The target is phage antitermination protein Q from Acinetobacter.

Target sequence: MSTTTARPHFSVAIDWKQRDIEQWLEQYGAWLLIGCRYENLGANSIMGKLLDMAQGVKSDNRRRALPRCNITDDEAEAIEALVKHISQTETPKAQKWVQIVVNYHIDGMSEETIAHRYNMSRFAVTRDKMNGIIRIVSKHSFLRSRLID

Starting binder sequence: HHGHYDLPDDLSPEEKARIRKILRRARIILRFLQIKAGNAGDRAALRRLAHAADIIEQLRPQV

Modelled complex:
């Protein structure tokens, strides 16, 4: 029967202890970058349409270097599910912090670029990014952070 | 727009497996883009992403 606990709980879908959350998010950013540049099967129009819709993925020359992608599609799917859950369940205050976390770790934006985009000081960007990471790992006990050993 | 995105009938098992992987990746990417568009309040992007999702779902059963 397909009506049981049909969707896997992302918290047990992968071995989250393998990396800290900052590393997971940066791996996901690397995975997205490869996926967005993927050309294949004459379905380039599908991927091209996705790239056109993803205006925030358009790079500038100041983008941070992301790591070499070393995650599987299963891991990418679990990270997407985590980020979706956070975006759906966080308070408005924390959602601003999470947005900055996503911009920095997934999108690869520098703190300077983030500060300019949101008309913030660089100090405020650093603070909100750290608050976002701490908030995420505080609410999701299966995650680790380099900020909280 | 049903049938608008038909795949060739003569795909090898290897080609089908590659297409399945691409479509799965596209679904994951699409879900993330929907999160970003929703957070930005960008309703036009959300409509286009919903259309892209329909295309992906038309293609998935063909492989």
């Amino acid at each position: 029967m397909s009506t049981t606990t049909a969707r896997p709980h992302f918290s047990v879908a992968i071995d989250w202890k393998q990396r800290d959350i900052e590393q997971w998010l940066e791996q996901y950013g690397a995975w997205l970058l490869i996926g967005c540049r993927y050309e294949n099967l004459g379905a380039n129009s599908i991927m091209g349409k996705l790239l056109d819709m993803a205006q925030g993925v358009k790079s500038d020359n100041r983008r941070r270097a992301l790591p070499r992608c070393n995650i599987t599609d299963d891991e990418a799917e679990a990270i997407e599910a985590l980020v979706k859950h956070i975006s759906q369940t966080e308070t408005p205050k924390a959602q601003k912090w999470v947005q900055i976390v996503v911009n920095y770790h997934i999108d690869g934006m520098s703190e300077e670029t983030i500060a300019h985009r949101y008309n913030m000081s660089r100090f405020a960007v650093t603070r909100d990014k750290m608050n976002g990471i701490i908030r995420i790992v505080s609410k999701h006990s299966f995650l680790r952070s380099r900020l909280i050993d | 727009h049903h049938g608008h995105y038909d795949l060739p009938d003569d795909l090898s098992p290897e080609e089908k497996a590659r297409i399945r992987k691409i479509l799965r990746r596209a679904r994951i990417i699409l879900r993330f883009l929907q999160i970003k568009a929703g957070n930005a309040g960008d309703r036009a992007a959300l409509r286009r992403l919903a259309h892209a999702a329909d295309i992906i779902e038309q293609l998935r059963p063909q492989v």

All structures and binding outcomes here are computed estimates of the interface, and none rests on an experiment.

Problem 1. The starting binder is the first template, the running best against which a candidate is compared. Its Arg24, in helix 1, touches target Asp73 and forms salt bridges with Asp74 and Glu77, while its Leu30 has no stable contact. What do R24Y and L30W do?

Solution. Predicted affinity decreases sharply, and the template stays. The candidate cannot be placed reliably on the target. Losing a positive charge beside an acidic patch is a plausible cause, but the bulky tryptophan may also contribute.

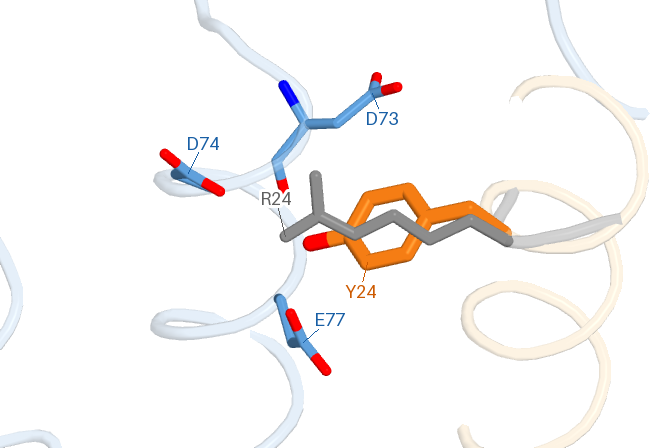
R24Y, overlaid on the template's pose, is shown near target Asp73, Asp74 and Glu77, with the old side chain gray, the new one orange and target residues blue. These views use one predicted model apiece and draw its polar contacts as dashes; the discussion ignores those that don't recur across predictions.

Problem 2. Binder Asn39, farther along helix 1, only grazes target Ser87 and Gln95. How does N39W fare?

Solution. Predicted affinity increases greatly, and this candidate becomes the template. Trp39 lies against target Ser87, Val98, Gln99 and Val102 and hydrogen-bonds to Gln95, while binder Ile35 gains contact with target Val83. The large indole probably covers surface that asparagine cannot reach, while still offering a hydrogen-bond donor.

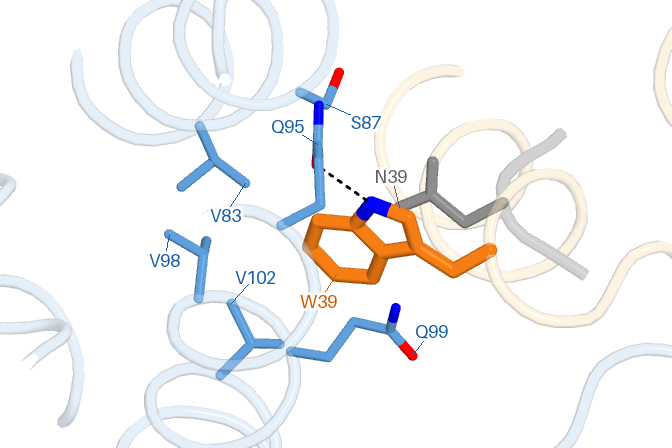
N39W is shown with target Val83, Ser87, Gln95, Val98, Gln99 and Val102.

Problem 3. Binder Ile28, in helix 1, nestles among target Tyr28, Trp31, Glu77 and Glu80. What follows from I28L?

Solution. Predicted affinity decreases, so isoleucine stays. Leucine keeps target Trp31 and Glu77 but loses Tyr28 and Glu80, and binder Arg31 loses its salt bridge to target Glu77. Small additions elsewhere, at target Ile46 and Met47, do not compensate. Since these side chains are isomers, branching probably determines the fit.

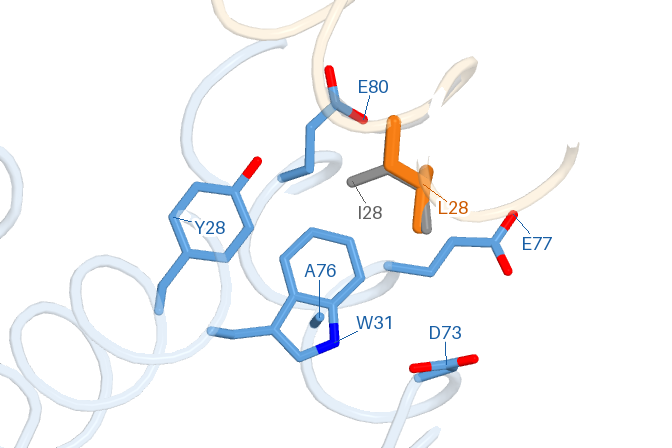
I28L is shown with target Tyr28, Trp31, Glu77 and Glu80.

Problem 4. What happens when I28W puts an aromatic side chain among those same target residues?

Solution. There is a large decrease in predicted affinity, and the edit is dropped. No dependable binding arrangement emerges, which suggests that tryptophan is too bulky for this site.

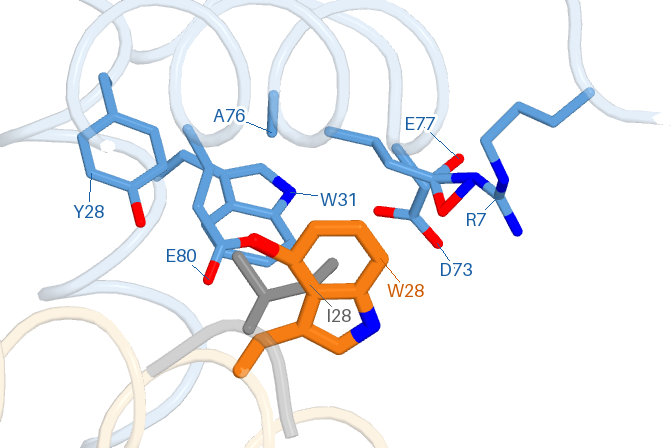
I28W is shown with target Tyr28, Trp31, Asp73, Glu77 and Glu80.

Problem 5. Binder Leu33, in helix 1, brushes target Ala54, and binder Ala52, in helix 2, touches target Leu50. What do L33R and A52I do together?

Solution. Predicted affinity is essentially unchanged, and the template stays. Arg33 hydrogen-bonds to the backbone of target Gln55, and Ile52 meets target Met53 and Ala54, but binder Ile29 loses target Gly35. Gains and losses may cancel.

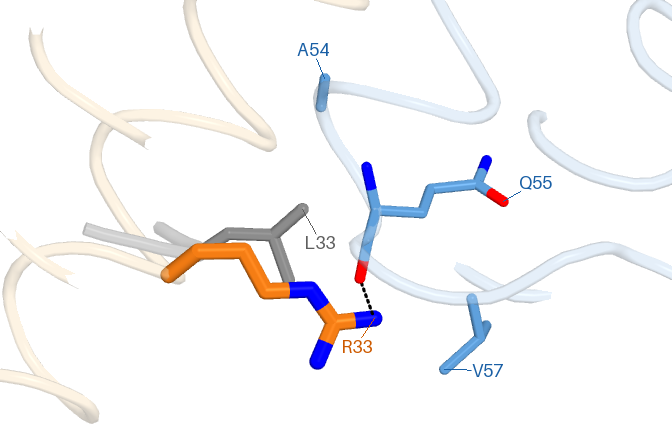
L33R is shown with target Ala54, Gln55 and Val57.

Problem 6. Binder Arg25, in helix 1, rests against target Trp31 and forms a salt bridge with Asp73. Binder Leu33 still skims target Ala54. How does a candidate with R25K and L33Y compare?

Solution. Predicted affinity holds about level, and neither edit is kept. Lys25 touches the same target residues without the salt bridge, and Tyr33 contacts target Ala54 and Val57. The bridge from binder Arg31 to target Glu77 also disappears. Added packing may offset the weaker charge pairing.

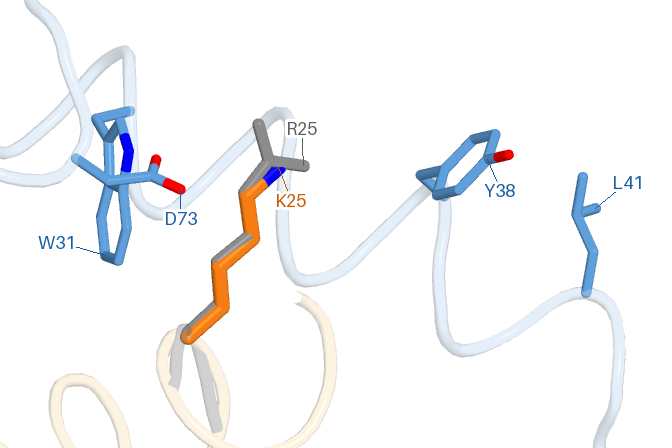
R25K is shown with target Trp31, Tyr38, Leu41 and Asp73.

Problem 7. In binder helix 1, Ile22 contacts target Leu41 and Ala43, while Ala26 just reaches target Met47. What is the effect of I22T with A26L?

Solution. Predicted affinity increases, and both edits enter the template. Thr22 sits against target Tyr38 and Met47, and Leu26 reaches target Leu50. The longer side chain at position 26 plausibly buries more hydrophobic surface, although neither edit is tested alone.

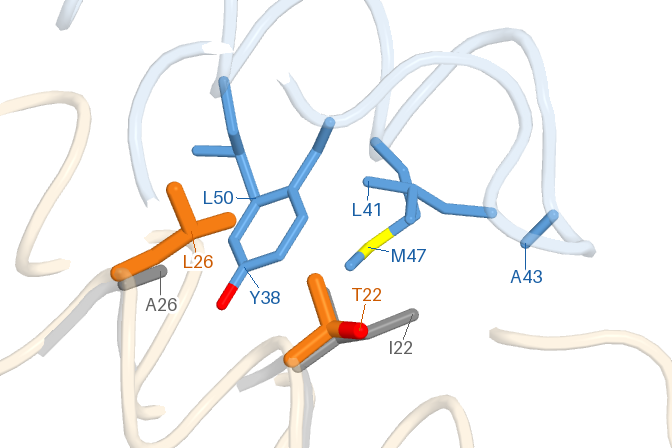
I22T and A26L are shown with target Tyr38, Leu41, Ala43, Met47 and Leu50.

Problem 8. Binder Phe32, in helix 1, sits among target Tyr28, Leu32, Val102 and Ile106. Binder Ala52 lightly touches target Leu50. What do F32D and A52F do?

Solution. Predicted affinity decreases steeply, and the template stands. Asp32 finds no stable partner, the binder shifts, and its Arg25, Ile28 and Ile29 lose contacts. Phe52 does reach target Met47, Leu50 and Leu51. A carboxylate probably suits the hydrophobic site poorly, though the added bulk at position 52 could also move the binder.

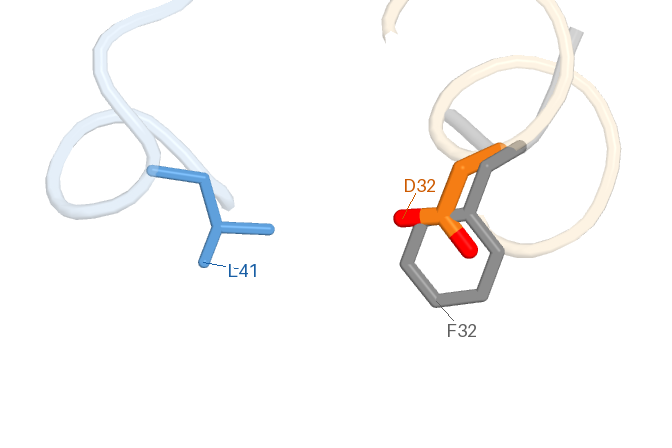
F32D is shown with target Leu41, with the old binder overlaid on the new pose.

Problem 9. In binder helix 1, Lys21 grazes target Asp73, and Lys36 forms a salt bridge with target Asp107. How do K21R and K36V fare?

Solution. A large decrease in predicted affinity rules out this candidate. The pose changes, with Arg21 making no lasting contact, Val36 meeting target Tyr38, and binder Ile28 leaving target Tyr28. The lost salt bridge may help hold the helix in place, but the paired edits leave that unproven.

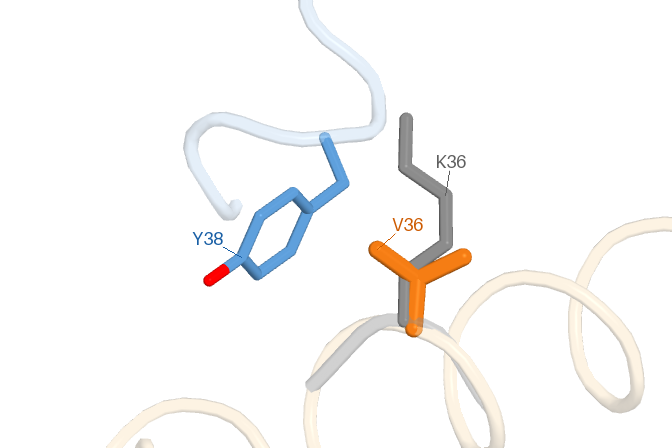
K36V is shown with target Tyr38, with the old binder overlaid on the new pose.

Problem 10. Binder Trp39 covers target Ser87, Val98, Gln99 and Val102 and hydrogen-bonds to Gln95. What does W39Y do?

Solution. Predicted affinity decreases, so tryptophan remains. Tyrosine keeps the hydrogen bond and the contacts with target Ser87 and Gln99, but loses Val98 and Val102. Covering these valines appears to add something that the hydrogen bond cannot supply.

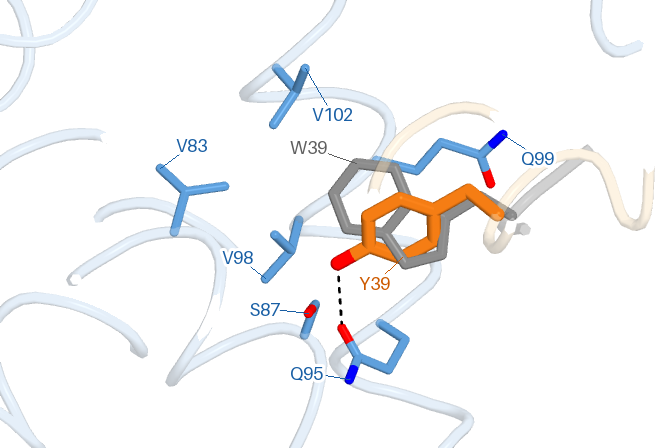
W39Y is shown with target Ser87, Gln95, Val98, Gln99 and Val102.

Problem 11. Binder Asp6, in a loop, brushes target Ile46, and binder Trp39 has the contacts just described. What results from D6M with W39H?

Solution. Predicted affinity decreases greatly, and neither edit is carried forward. Met6 remains a marginal contact, His39 only skims target Ser87 and Gln95, and binder Ile28 loses target Tyr28. The smaller ring is the likelier cause, since its sparse contacts resemble those of the original asparagine.

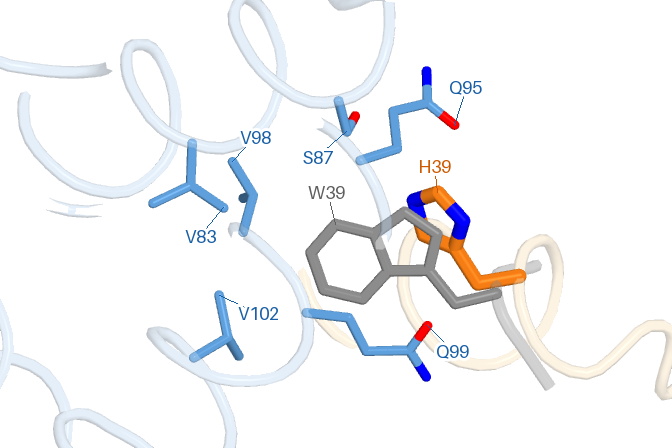
W39H is shown with target Ser87, Gln95, Val98, Gln99 and Val102.

Problem 12. In the current template, Leu30 and Leu33 of helix 1 both touch target Ala54. What do L30V and L33R do?

Solution. Predicted affinity increases, making this the new template. Val30 keeps the contact, while Arg33 lies along target Gln55 and hydrogen-bonds to the backbone of Ala54 and Gln55. Binder Tyr5 gains target Ile46, and binder Ile19 gains target Tyr38 and Met47, although binder Ile29 loses some packing and Arg31 its salt bridge.

Arginine may suit the exposed carbonyls at the end of this target helix. However, L33R brings no net gain alongside A52I in the earlier template, so it cannot take sole credit.

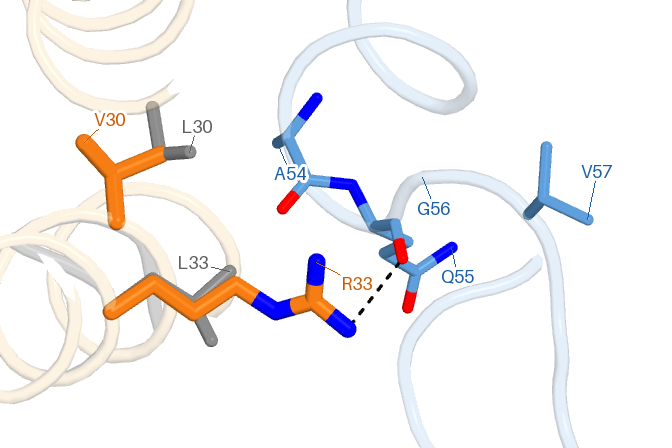
L33R and L30V are shown with target Ala54, Gln55, Gly56 and Val57.

Problem 13. Binder Phe32 contacts target Tyr28, Leu32, Val102 and Ile106. Binder Ile55, in helix 2, contacts target Ile46, Leu50 and Met53. How does F32V with I55L compare?

Solution. The candidate's predicted affinity decreases, and the template stays. Val32 no longer reaches target Val102 or Ile106, and Leu55 loses target Met53, while binder Tyr5 and Ile29 gain contacts. Valine is hydrophobic but probably too short to span the site, though I55L may share responsibility.

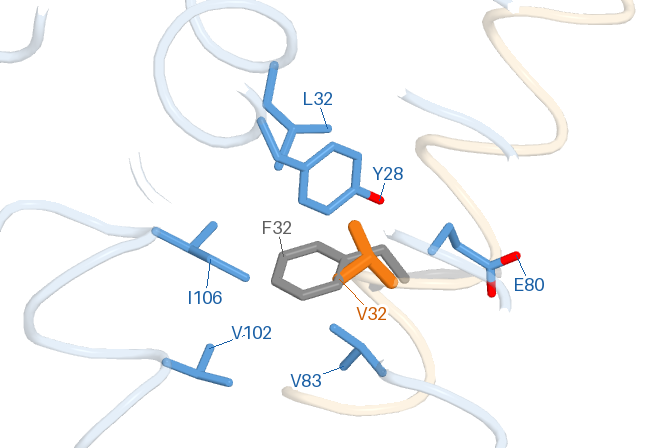
F32V is shown with target Tyr28, Leu32, Val102 and Ile106.

Problem 14. Binder Arg25 now touches target Trp31 and Cys36, forms a salt bridge with Asp73 and hydrogen-bonds to the backbone of Gly35. What does R25K do alone?

Solution. Predicted affinity is about the same, so arginine stays. Lysine keeps contact with target Trp31 and Asp73 and forms its salt bridge with target Glu39 instead. Either long, positive side chain seems able to find an acidic partner here.

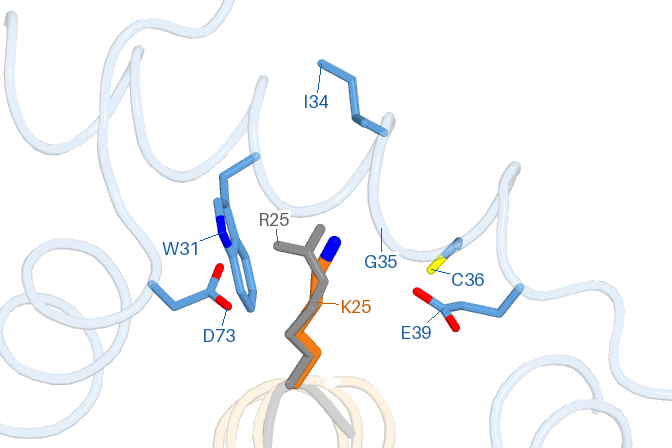
R25K is shown with target Trp31, Gly35, Cys36, Glu39 and Asp73.

Problem 15. Binder Arg25 has those same partners, and binder Val30 touches target Ala54. What follows from R25L with V30F?

Solution. Predicted affinity decreases, and both edits are dropped. Leu25 still touches target Trp31 and Asp73 but makes no salt bridge or hydrogen bond. Phe30 spreads over target Leu50, Met53 and Ala54, while binder Arg33 trades its backbone bond with target Gln55 for one with Met53. Binder Ile19 and Leu26 also lose contacts. The missing charge, crowding by phenylalanine, or both could be responsible.

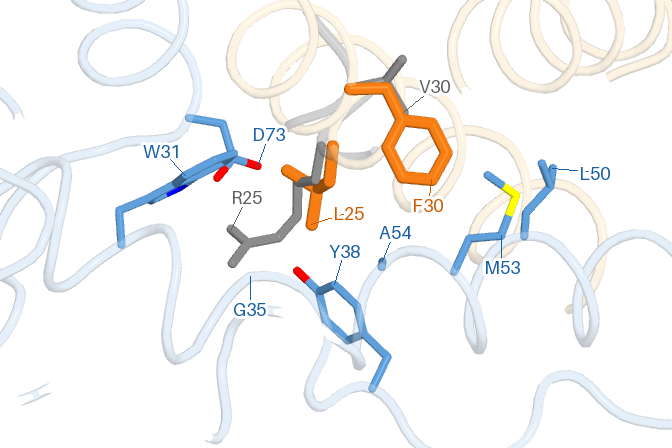
R25L and V30F are shown with target Trp31, Gly35, Leu50, Met53, Ala54 and Asp73.

Problem 16. Binder Trp39 still spans target Ser87, Gln95, Val98, Gln99 and Val102. What is the effect of W39I?

Solution. Predicted affinity decreases sharply, and the template is retained. Isoleucine makes only a glancing contact with target Gln99, and binder Arg25 loses target Gly35 and Cys36. Hydrophobicity alone appears insufficient at position 39, where reach and a flat ring probably matter too.

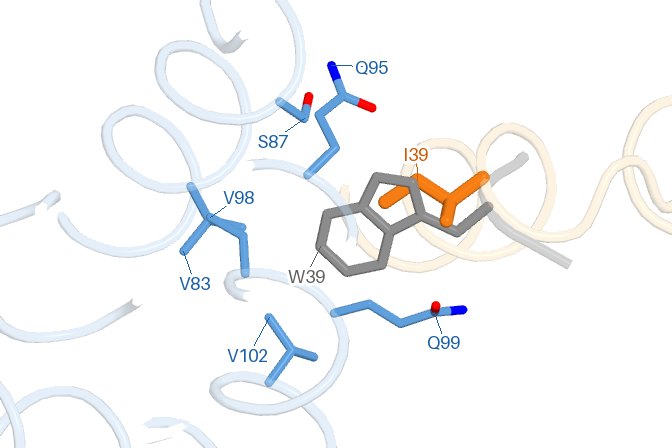
W39I is shown with target Ser87, Gln95, Val98, Gln99 and Val102.

The best design overall carries I22T, A26L, L30V, L33R and N39W, and its predicted affinity is far above that of the start.

Final binder sequence: HHGHYDLPDDLSPEEKARIRKTLRRLRIIVRFRQIKAGWAGDRAALRRLAHAADIIEQLRPQV

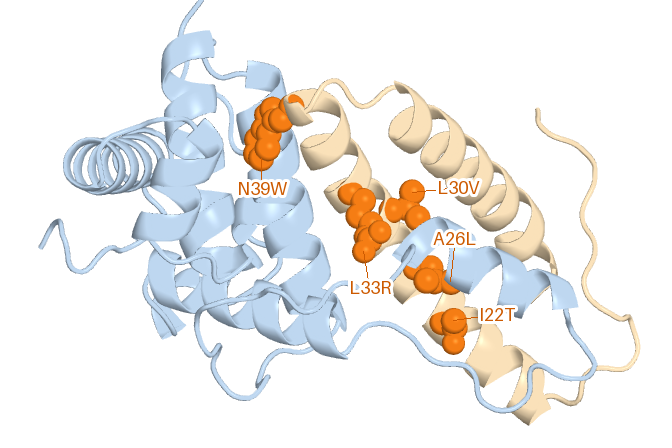
The final complex is shown with the target pale blue, the binder pale orange and the side chains that differ from the start as orange spheres.

The predictions favor a binder whose helix 1 carries most of the interface through closely fitted hydrophobic side chains. Its Trp39 reaches target Val98 and Val102 while hydrogen-bonding to Gln95, and its Ile28 fits against target Tyr28 and Trp31. Single edits support both choices. Paired edits also favor binder Phe32, which spans from target Tyr28 to Ile106.

Around this core, the predictions favor positive side chains facing acidic ones: binder Arg24 at target Asp74 and Glu77, arginine or lysine at binder position 25 near target Asp73, and binder Lys36 at target Asp107. They also favor the binder pairs Thr22 with Leu26 and Val30 with Arg33, along the target helix from Met47 to Gln55, which binder helix 2 also touches.

The changes to avoid, on these predictions, are smaller side chains at binder position 39 and leucine or tryptophan at 28. With less certainty, because the edits come in pairs, the same goes for a short or acidic residue at 32, a bulky aromatic at 30, and loss of positive charge at 24, 25 or 36.